The binder covers a surface of 5-hydroxyisourate hydrolase from Mergibacter septicus made mostly of strands and loops, where leucines, prolines and aromatic rings lie among polar side chains and exposed backbone.

Target sequence: MPHLSTHILDLNLGKPAVNVKVELYQQQHDQGWLQLDQQLTNGEGRINRFNLSVPASLKSTLTHCYKLRFYSGEYYSPQFSFYPYIDILFQLDPTQSDYHIPLTLSPFGYSTYRGC

Starting antibody Fv: VH: DVQLQESGPSLVKPSQTLSLTCSVTGDSDDIIAISWIRKFPGNRLEYMGFVYDGDMHYYNPSLKSRISITRDTSKNQYYLDLNSVTTEDTATYYCANLAFDYWGQGTLVTVSA VL: DIVLTQSPATLSVTPGNSVSLSCRASQSVGGYLHWYQQKSHESPRLLIKYSEYTASGIPSRFSGSGSGTDFTLSINSVETEDFGMYFCQQTVGPTYTFGGGTKLEIK

Predicted structure:
Amino acid sequence: MPHLSTHILDLNLGKPAVNVKVELYQQQHDQGWLQLDQQLTNGEGRINRFNLSVPASLKSTLTHCYKLRFYSGEYYSPQFSFYPYIDILFQLDPTQSDYHIPLTLSPFGYSTYRGC
Amino acid sequence: DVQLQESGPSLVKPSQTLSLTCSVTGDSDDIIAISWIRKFPGNRLEYMGFVYDGDMHYYNPSLKSRISITRDTSKNQYYLDLNSVTTEDTATYYCANLAFDYWGQGTLVTVSA
Amino acid sequence: DIVLTQSPATLSVTPGNSVSLSCRASQSVGGYLHWYQQKSHESPRLLIKYSEYTASGIPSRFSGSGSGTDFTLSINSVETEDFGMYFCQQTVGPTYTFGGGTKLEIK
């Protein structure tokens, strides 16, 4: 079972982005999305491990495509920011054990990449 | 208090790599990431990028693959490498924290044959 | 990139008078605009963050205003220590940009 984590940096504050809601979804063969997990980033701006568990009866309906939804708009509120939320789609290779998806966050922009 | 100090060569030849160090001293609990900024002759300031964690960084697209910003947490030092420099890279180089309320004194680097 | 245009390029003032410095953005930056002072032979110093909030330790004669594309730094009753360069910066990110600066000099 792969280990999936994230880390969010608030560039304007120069600090980790704390209490950011992040949802994890897995794509279904019919193009729908099954929500697997929802967490808030901790005091270090991290979610150290998402729950990727699904009922065995649903596994055959799912693909290897996943989505993280970062609620950046709520995080910035009441200050204006450009993105109400940020969706990052990615594919997991079932032969790999660790995935880290960091996010650098600014009001009108963001950067992400596959971390080590 | 917190102090940031840039160090490195003041003269670099064209086509070489410019390498600078930012040393963070004092009560540095607030310093979790370092940005590099440069000021060209004529007072134009350019944001170069930052490093936070070993994996988390940002580079100004204008510098593309020429720039690398890294850190050594055991030494509380941050590094700027700028490859393939030209005379247009002559500037005063500053390090600062991400909130920009702590700056180094700056170091002038001249790129000249 | 978002271009910040500062005007005037040079502002001459007699100490005791008040001045306003302008920063105009090529597109809206909301309230994510900051002001810095840089005196000769010194590093930049943060004056105003988020358009209107005075940074720690900055005298109350400095104030900022504006939103969107038009921003103003005001210095009430300029003192001799205030002469130098002033820069605006946008942080709507991730690539931050600075204005070209306004030089404040004694008249």

All structures and binding effects here come from computation, not experiment. The prefixes H: and L: mark the binder's heavy and light chains, each numbered sequentially, and unprefixed residues belong to the target. The parent is the best design so far.

## Candidate 1: L:Val92

Changing L:valine 92 to phenylalanine reduces predicted target engagement relative to the parent. In CDR-L3, the valine lies against Phe108 and makes backbone hydrogen bonds with Phe108 and Gly109. The candidate has no reliable pose, so crowding by the larger ring is only an inference.

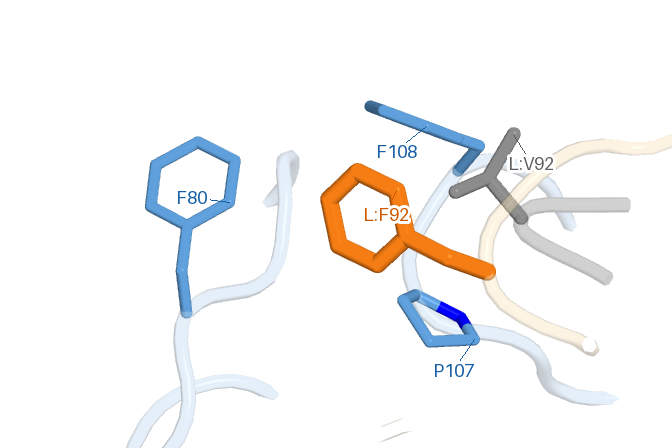
L:valine 92 to phenylalanine near Phe80, Pro107 and Phe108, with the old side chain gray, the new one orange and the target blue. These views use one predicted model apiece and draw its polar contacts as dashes; the text counts only contacts that most of the models share.

## Candidate 2: H:Asp53 and H:Asp55

With H:aspartate 53 to glutamine and H:aspartate 55 to isoleucine, computed affinity declines. In CDR-H2, H:Asp53 forms a salt bridge with Arg46, while H:Asp55 meets Tyr113 through packing and a backbone hydrogen bond. Removing both negative charges may matter, but the candidate cannot be placed confidently and neither substitution is isolated.

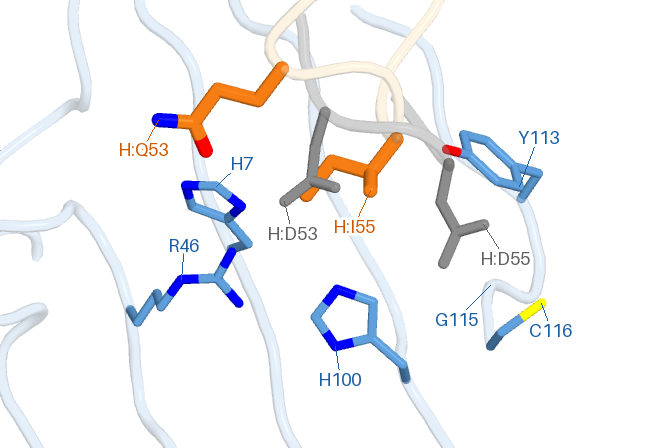
H:aspartate 53 to glutamine and H:aspartate 55 to isoleucine, with Arg46, His100 and Tyr113.

## Candidate 3: L:Gly93

Introduced into the binder, L:glycine 93 to tyrosine greatly improves predicted affinity. The glycine only grazes Ser106, Phe108 and Gly109, whereas the tyrosine rests on Gly109, and L:Pro94 now reaches Leu11. Filling this space apparently outweighs losing the H:Phe50 contact with Thr104 and the L:Val92 bond to Gly109. This candidate becomes the parent.

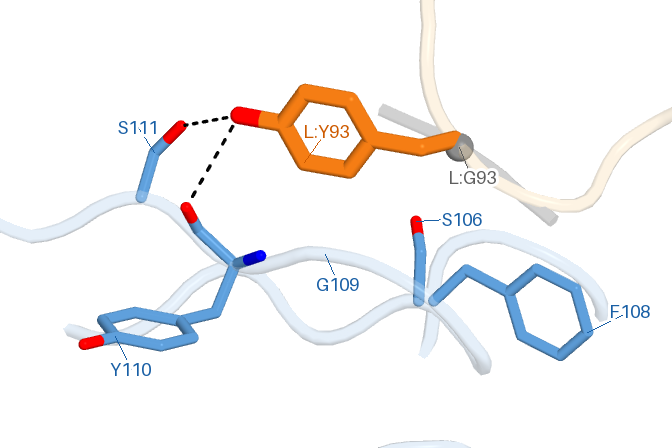
L:glycine 93 to tyrosine, with Ser106, Phe108 and Gly109.

## Candidate 4: H:Tyr52 and H:Asp55

For H:tyrosine 52 to arginine with H:aspartate 55 to glutamate, the binding prediction is strongly unfavorable. The parent's tyrosine hydrogen-bonds to His7 and packs against His7 and Leu9, while its aspartate holds Tyr113. Arginine may suit that partly nonpolar patch poorly, though no dependable pose emerges and either substitution could contribute.

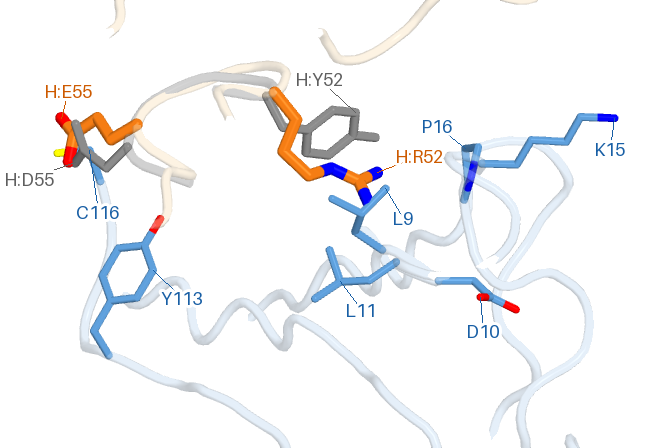
H:tyrosine 52 to arginine and H:aspartate 55 to glutamate, overlaid on the parent's pose with Leu9, Pro16 and Tyr113.

## Candidate 5: H:Asp55 and L:Val92

Together, H:aspartate 55 to leucine and L:valine 92 to arginine sharply reduce modelled engagement. They alter the partners of Tyr113 and Phe108 at once, removing one charge and adding another where a compact hydrophobic group sat. The resulting pose is too uncertain to show which matters more.

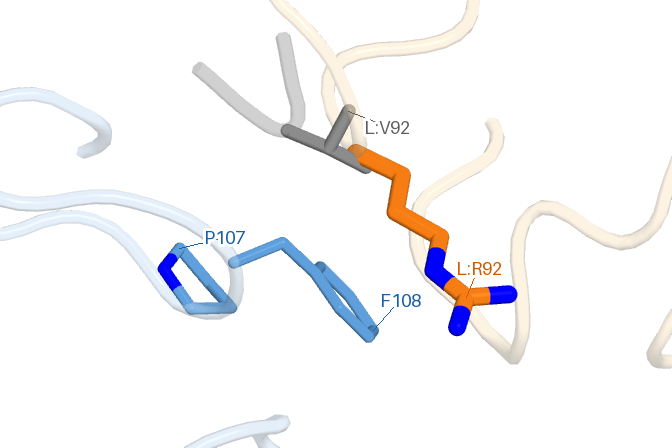
L:valine 92 to arginine, with Pro107 and Phe108.

## Candidate 6: L:Tyr32

With L:tyrosine 32 to arginine, computed affinity falls far below the parent's. This CDR-L1 tyrosine lies against Pro107 and Phe108 and hydrogen-bonds to the Phe80 backbone. The candidate lacks a trustworthy pose, but a flexible cation probably cannot replace a flat ring tipped with a hydroxyl.

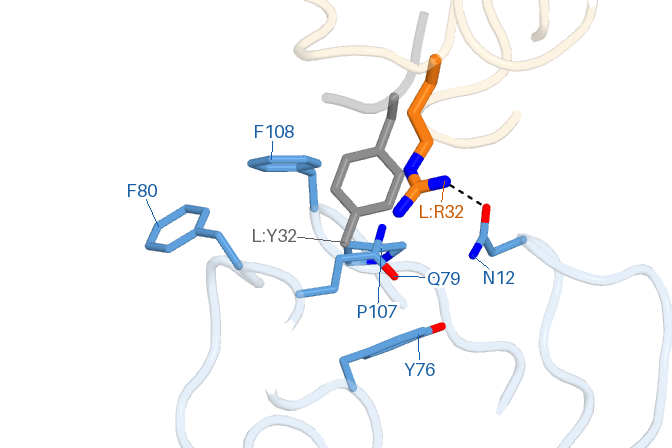
L:tyrosine 32 to arginine, with Phe80, Pro107 and Phe108.

## Candidate 7: H:Ser28 and H:Asp55

Introducing H:serine 28 to leucine and H:aspartate 55 to glutamate improves predicted affinity. Neither residue at H:28 touches the target steadily, and the glutamate keeps the aspartate's charge and Tyr113 contacts. Elsewhere, H:Leu98 gains Leu11 and L:Tyr32 gains Gln79, while H:Ile32 leaves Gly14, Lys15 and Pro16. These shifts do not clearly explain the gain. Both substitutions carry forward.

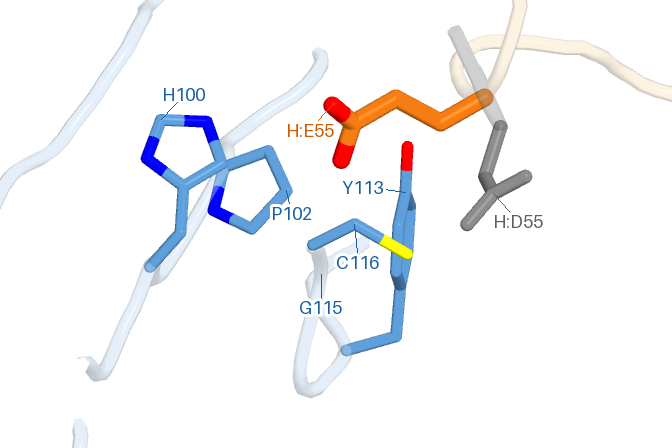
H:aspartate 55 to glutamate, with His100, Tyr113 and Cys116.

## Candidate 8: L:Tyr93

For reverting L:tyrosine 93 to glycine, the predicted effect on binding is strongly unfavorable. In the current parent, the tyrosine packs against Ser106, Gly109 and Tyr110 and hydrogen-bonds to Ser111 and the Tyr110 backbone. Glycine merely brushes Ser106. New heavy-chain contacts, including the H:Asp53 salt bridge to Arg46, apparently cannot compensate.

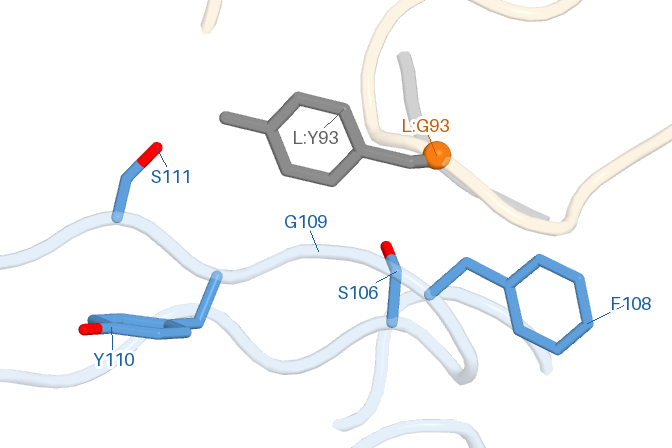
L:tyrosine 93 to glycine, with Ser106, Tyr110 and Ser111.

## Candidate 9: L:Tyr93

Changing L:tyrosine 93 to leucine greatly reduces predicted engagement. Leucine settles against Phe108, giving up the tyrosine's packing partners and both hydrogen bonds. Hydrophobic bulk alone therefore seems insufficient here.

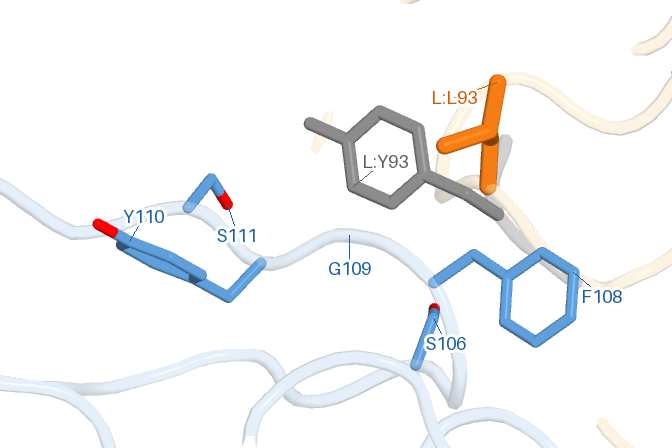
L:tyrosine 93 to leucine, with Phe108, Tyr110 and Ser111.

## Candidate 10: L:Val92

With L:valine 92 to alanine, computed affinity declines steeply. Alanine keeps both the backbone bond and the packing with Phe108, so its own contacts do not explain the drop. The cause may be indirect: despite gains elsewhere, L:Tyr93 loses Gly109, L:Pro94 loses Leu11 and H:Glu55 stops packing against Tyr113.

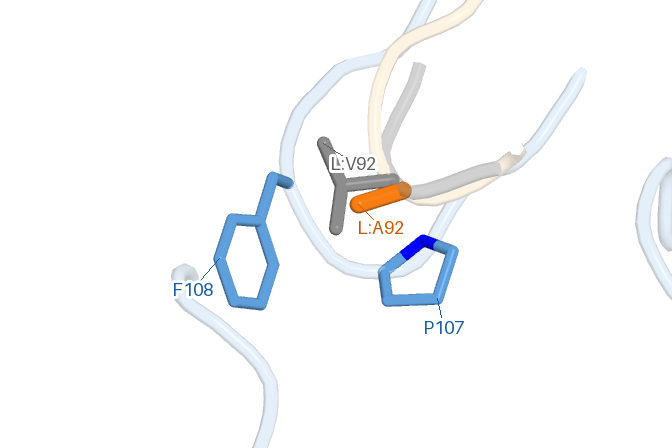
L:valine 92 to alanine, with Pro107 and Phe108.

## Candidate 11: H:Ala99 and L:Thr91

Introduced together, H:alanine 99 to valine and L:threonine 91 to isoleucine severely compromise predicted affinity. The CDR-H3 alanine skims Asn12 and Leu13, and the threonine hydrogen-bonds to Asn12 through both backbone and side chain. No pose is reliable, but losing a hydroxyl while adding bulk around Asn12 is a plausible cause.

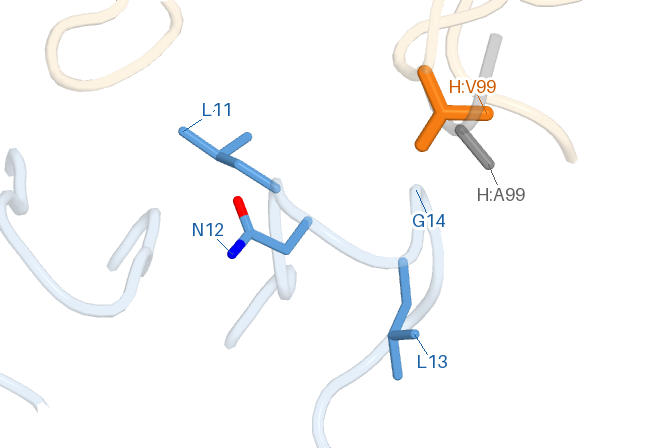
H:alanine 99 to valine, with Asn12 and Leu13.

## Candidate 12: L:Gly30 and L:Thr91

For L:glycine 30 to phenylalanine with L:threonine 91 to serine, the binding prediction is strongly unfavorable. Where glycine hardly reaches Phe108, the new ring packs against Phe80 and Phe108. However, the serine makes neither hydrogen bond to Asn12, suggesting that added packing comes at the expense of a polar anchor.

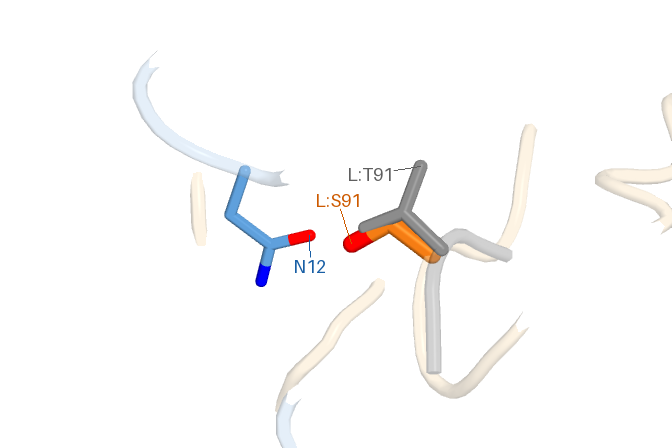
L:threonine 91 to serine, with Asn12.

## Candidate 13: L:Tyr93 and L:Tyr96

Combining L:tyrosine 93 to phenylalanine with L:tyrosine 96 to lysine reduces modelled engagement. Lacking the hydroxyl, L:Phe93 loses the bonds to Tyr110 and Ser111 and lies against Phe108 instead. L:Lys96 turns a marginal contact into a hydrogen bond to the Leu11 backbone, while L:Tyr32 loses its bond to Phe80. Either substitution could be responsible.

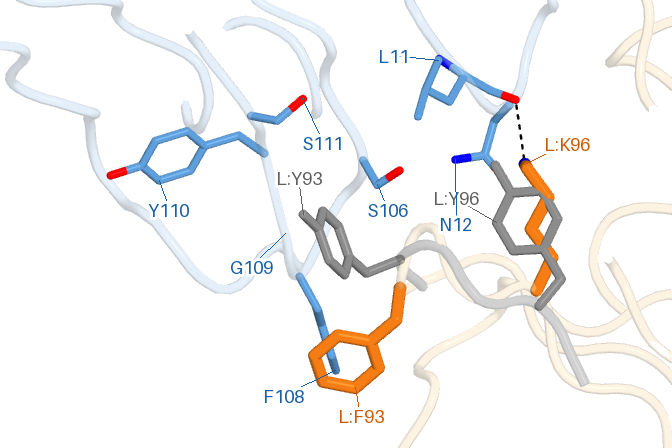
L:tyrosine 93 to phenylalanine and L:tyrosine 96 to lysine, with Leu11, Phe108 and Ser111.

## Candidate 14: H:Ala99 and L:Pro94

With H:alanine 99 to proline and L:proline 94 to glutamine, computed affinity improves over the parent's. H:Pro99 packs against Leu13, which alanine only skimmed. L:Gln94 keeps the Leu11 contact and adds a hydrogen bond to Ser111, and L:Tyr96 now bonds to the Leu11 backbone. These gains plausibly outweigh some packing lost by H:Leu98 and L:Tyr32. The pair carries forward, with neither earning sole credit.

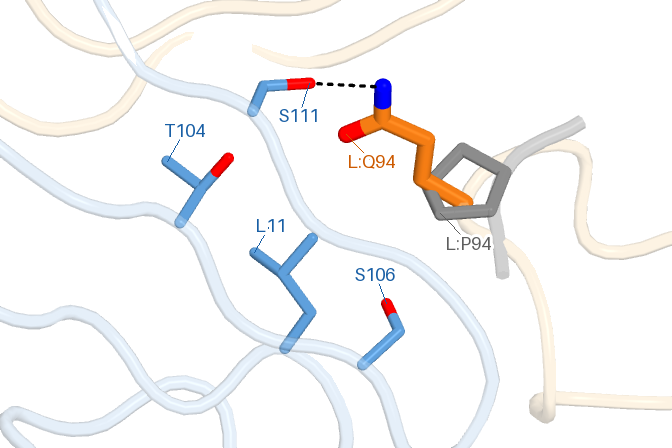
L:proline 94 to glutamine, with Leu11, Thr104 and Ser111.

## Candidate 15: H:Phe100 and L:Val92

Introducing H:phenylalanine 100 to methionine and L:valine 92 to alanine severely compromises predicted affinity. Neither residue at H:100 has a lasting target contact, and alanine retains the Phe108 interactions. H:Pro99 loses Leu13, hinting at a shift in CDR-H3, but the contacts explain little of so large a drop.

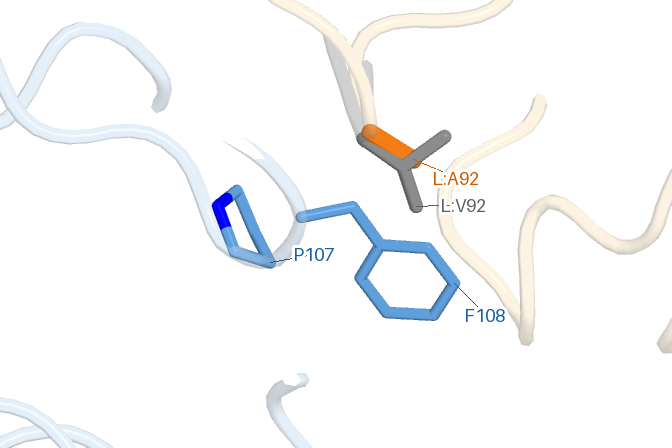
L:valine 92 to alanine, beside Pro107 and Phe108.

## Candidate 16: L:Thr91

For L:threonine 91 to serine alone, the predicted effect on binding is neutral, and the parent stays. Serine preserves both hydrogen bonds to Asn12, so the threonine's methyl group seems dispensable. This casts suspicion on L:Phe30 in candidate 12, although the parents differ.

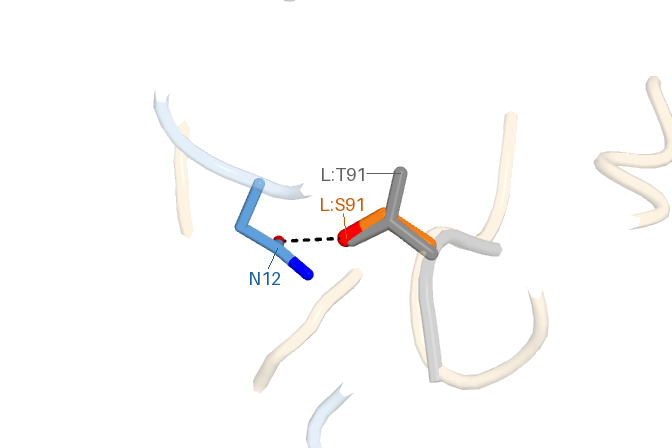
L:threonine 91 to serine, beside Asn12.

## Candidate 17: H:Tyr58 and L:Val92

Pairing H:tyrosine 58 to leucine with L:valine 92 to alanine leaves modelled engagement comparable to that of the parent, which is retained. Unlike the tyrosine, the leucine lightly touches Leu11, Thr104 and Ser111, and alanine again holds Phe108. L:Gln94 gains hydrogen bonds to Thr104, which may offset a cost from the alanine.

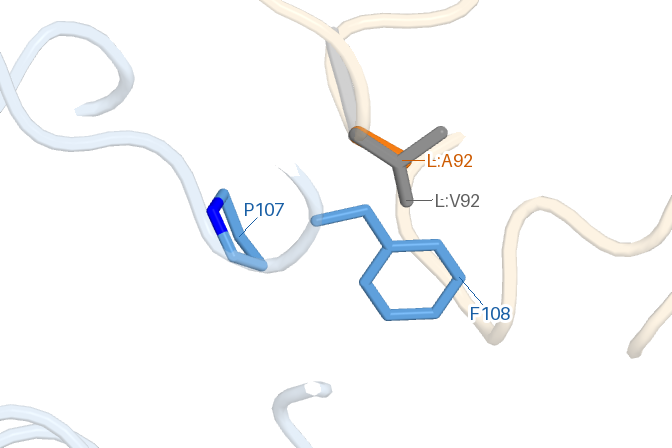
L:valine 92 to alanine, near Pro107 and Phe108.

## What the target wants

Candidate 14 is the best design, with predicted binding far better than the start and a confidently modelled interface. It carries H:Leu28, H:Glu55, H:Pro99, L:Tyr93 and L:Gln94.

Final sequence: VH: DVQLQESGPSLVKPSQTLSLTCSVTGDLDDIIAISWIRKFPGNRLEYMGFVYDGEMHYYNPSLKSRISITRDTSKNQYYLDLNSVTTEDTATYYCANLPFDYWGQGTLVTVSA VL: DIVLTQSPATLSVTPGNSVSLSCRASQSVGGYLHWYQQKSHESPRLLIKYSEYTASGIPSRFSGSGSGTDFTLSINSVETEDFGMYFCQQTVYQTYTFGGGTKLEIK

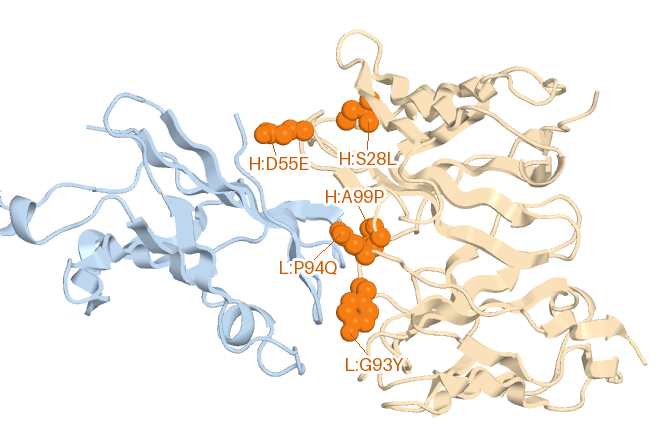
The final complex, with the target pale blue, the binder pale orange and the substituted side chains as orange spheres.

The predictions most clearly favor tyrosine at L:93, far ahead of glycine or leucine. The reason is less certain, because its contacts vary between models and in the final one it packs only against Phe108. Nearby, they favor a small hydroxyl-bearing residue at L:91 for Asn12, valine at L:92 for Phe108, and tyrosine at L:32 for Pro107 and the Phe80 backbone. Glutamine at L:94 and proline at H:99 are favored as a pair, reaching Leu11, Ser111 and Leu13.

In CDR-H2, H:Phe50, H:Tyr52 and H:Met56 cover the patch around Leu9 with aromatic and nonpolar side chains. Every parent keeps an acidic residue at H:55 against Tyr113, though that position is never varied alone.

The predictions argue against arginine at L:32 and, less directly, at H:52 or L:92. They also disfavor phenylalanine at L:92, alanine there in most backgrounds, and combinations that add bulk around Asn12 or give up its hydrogen bonds.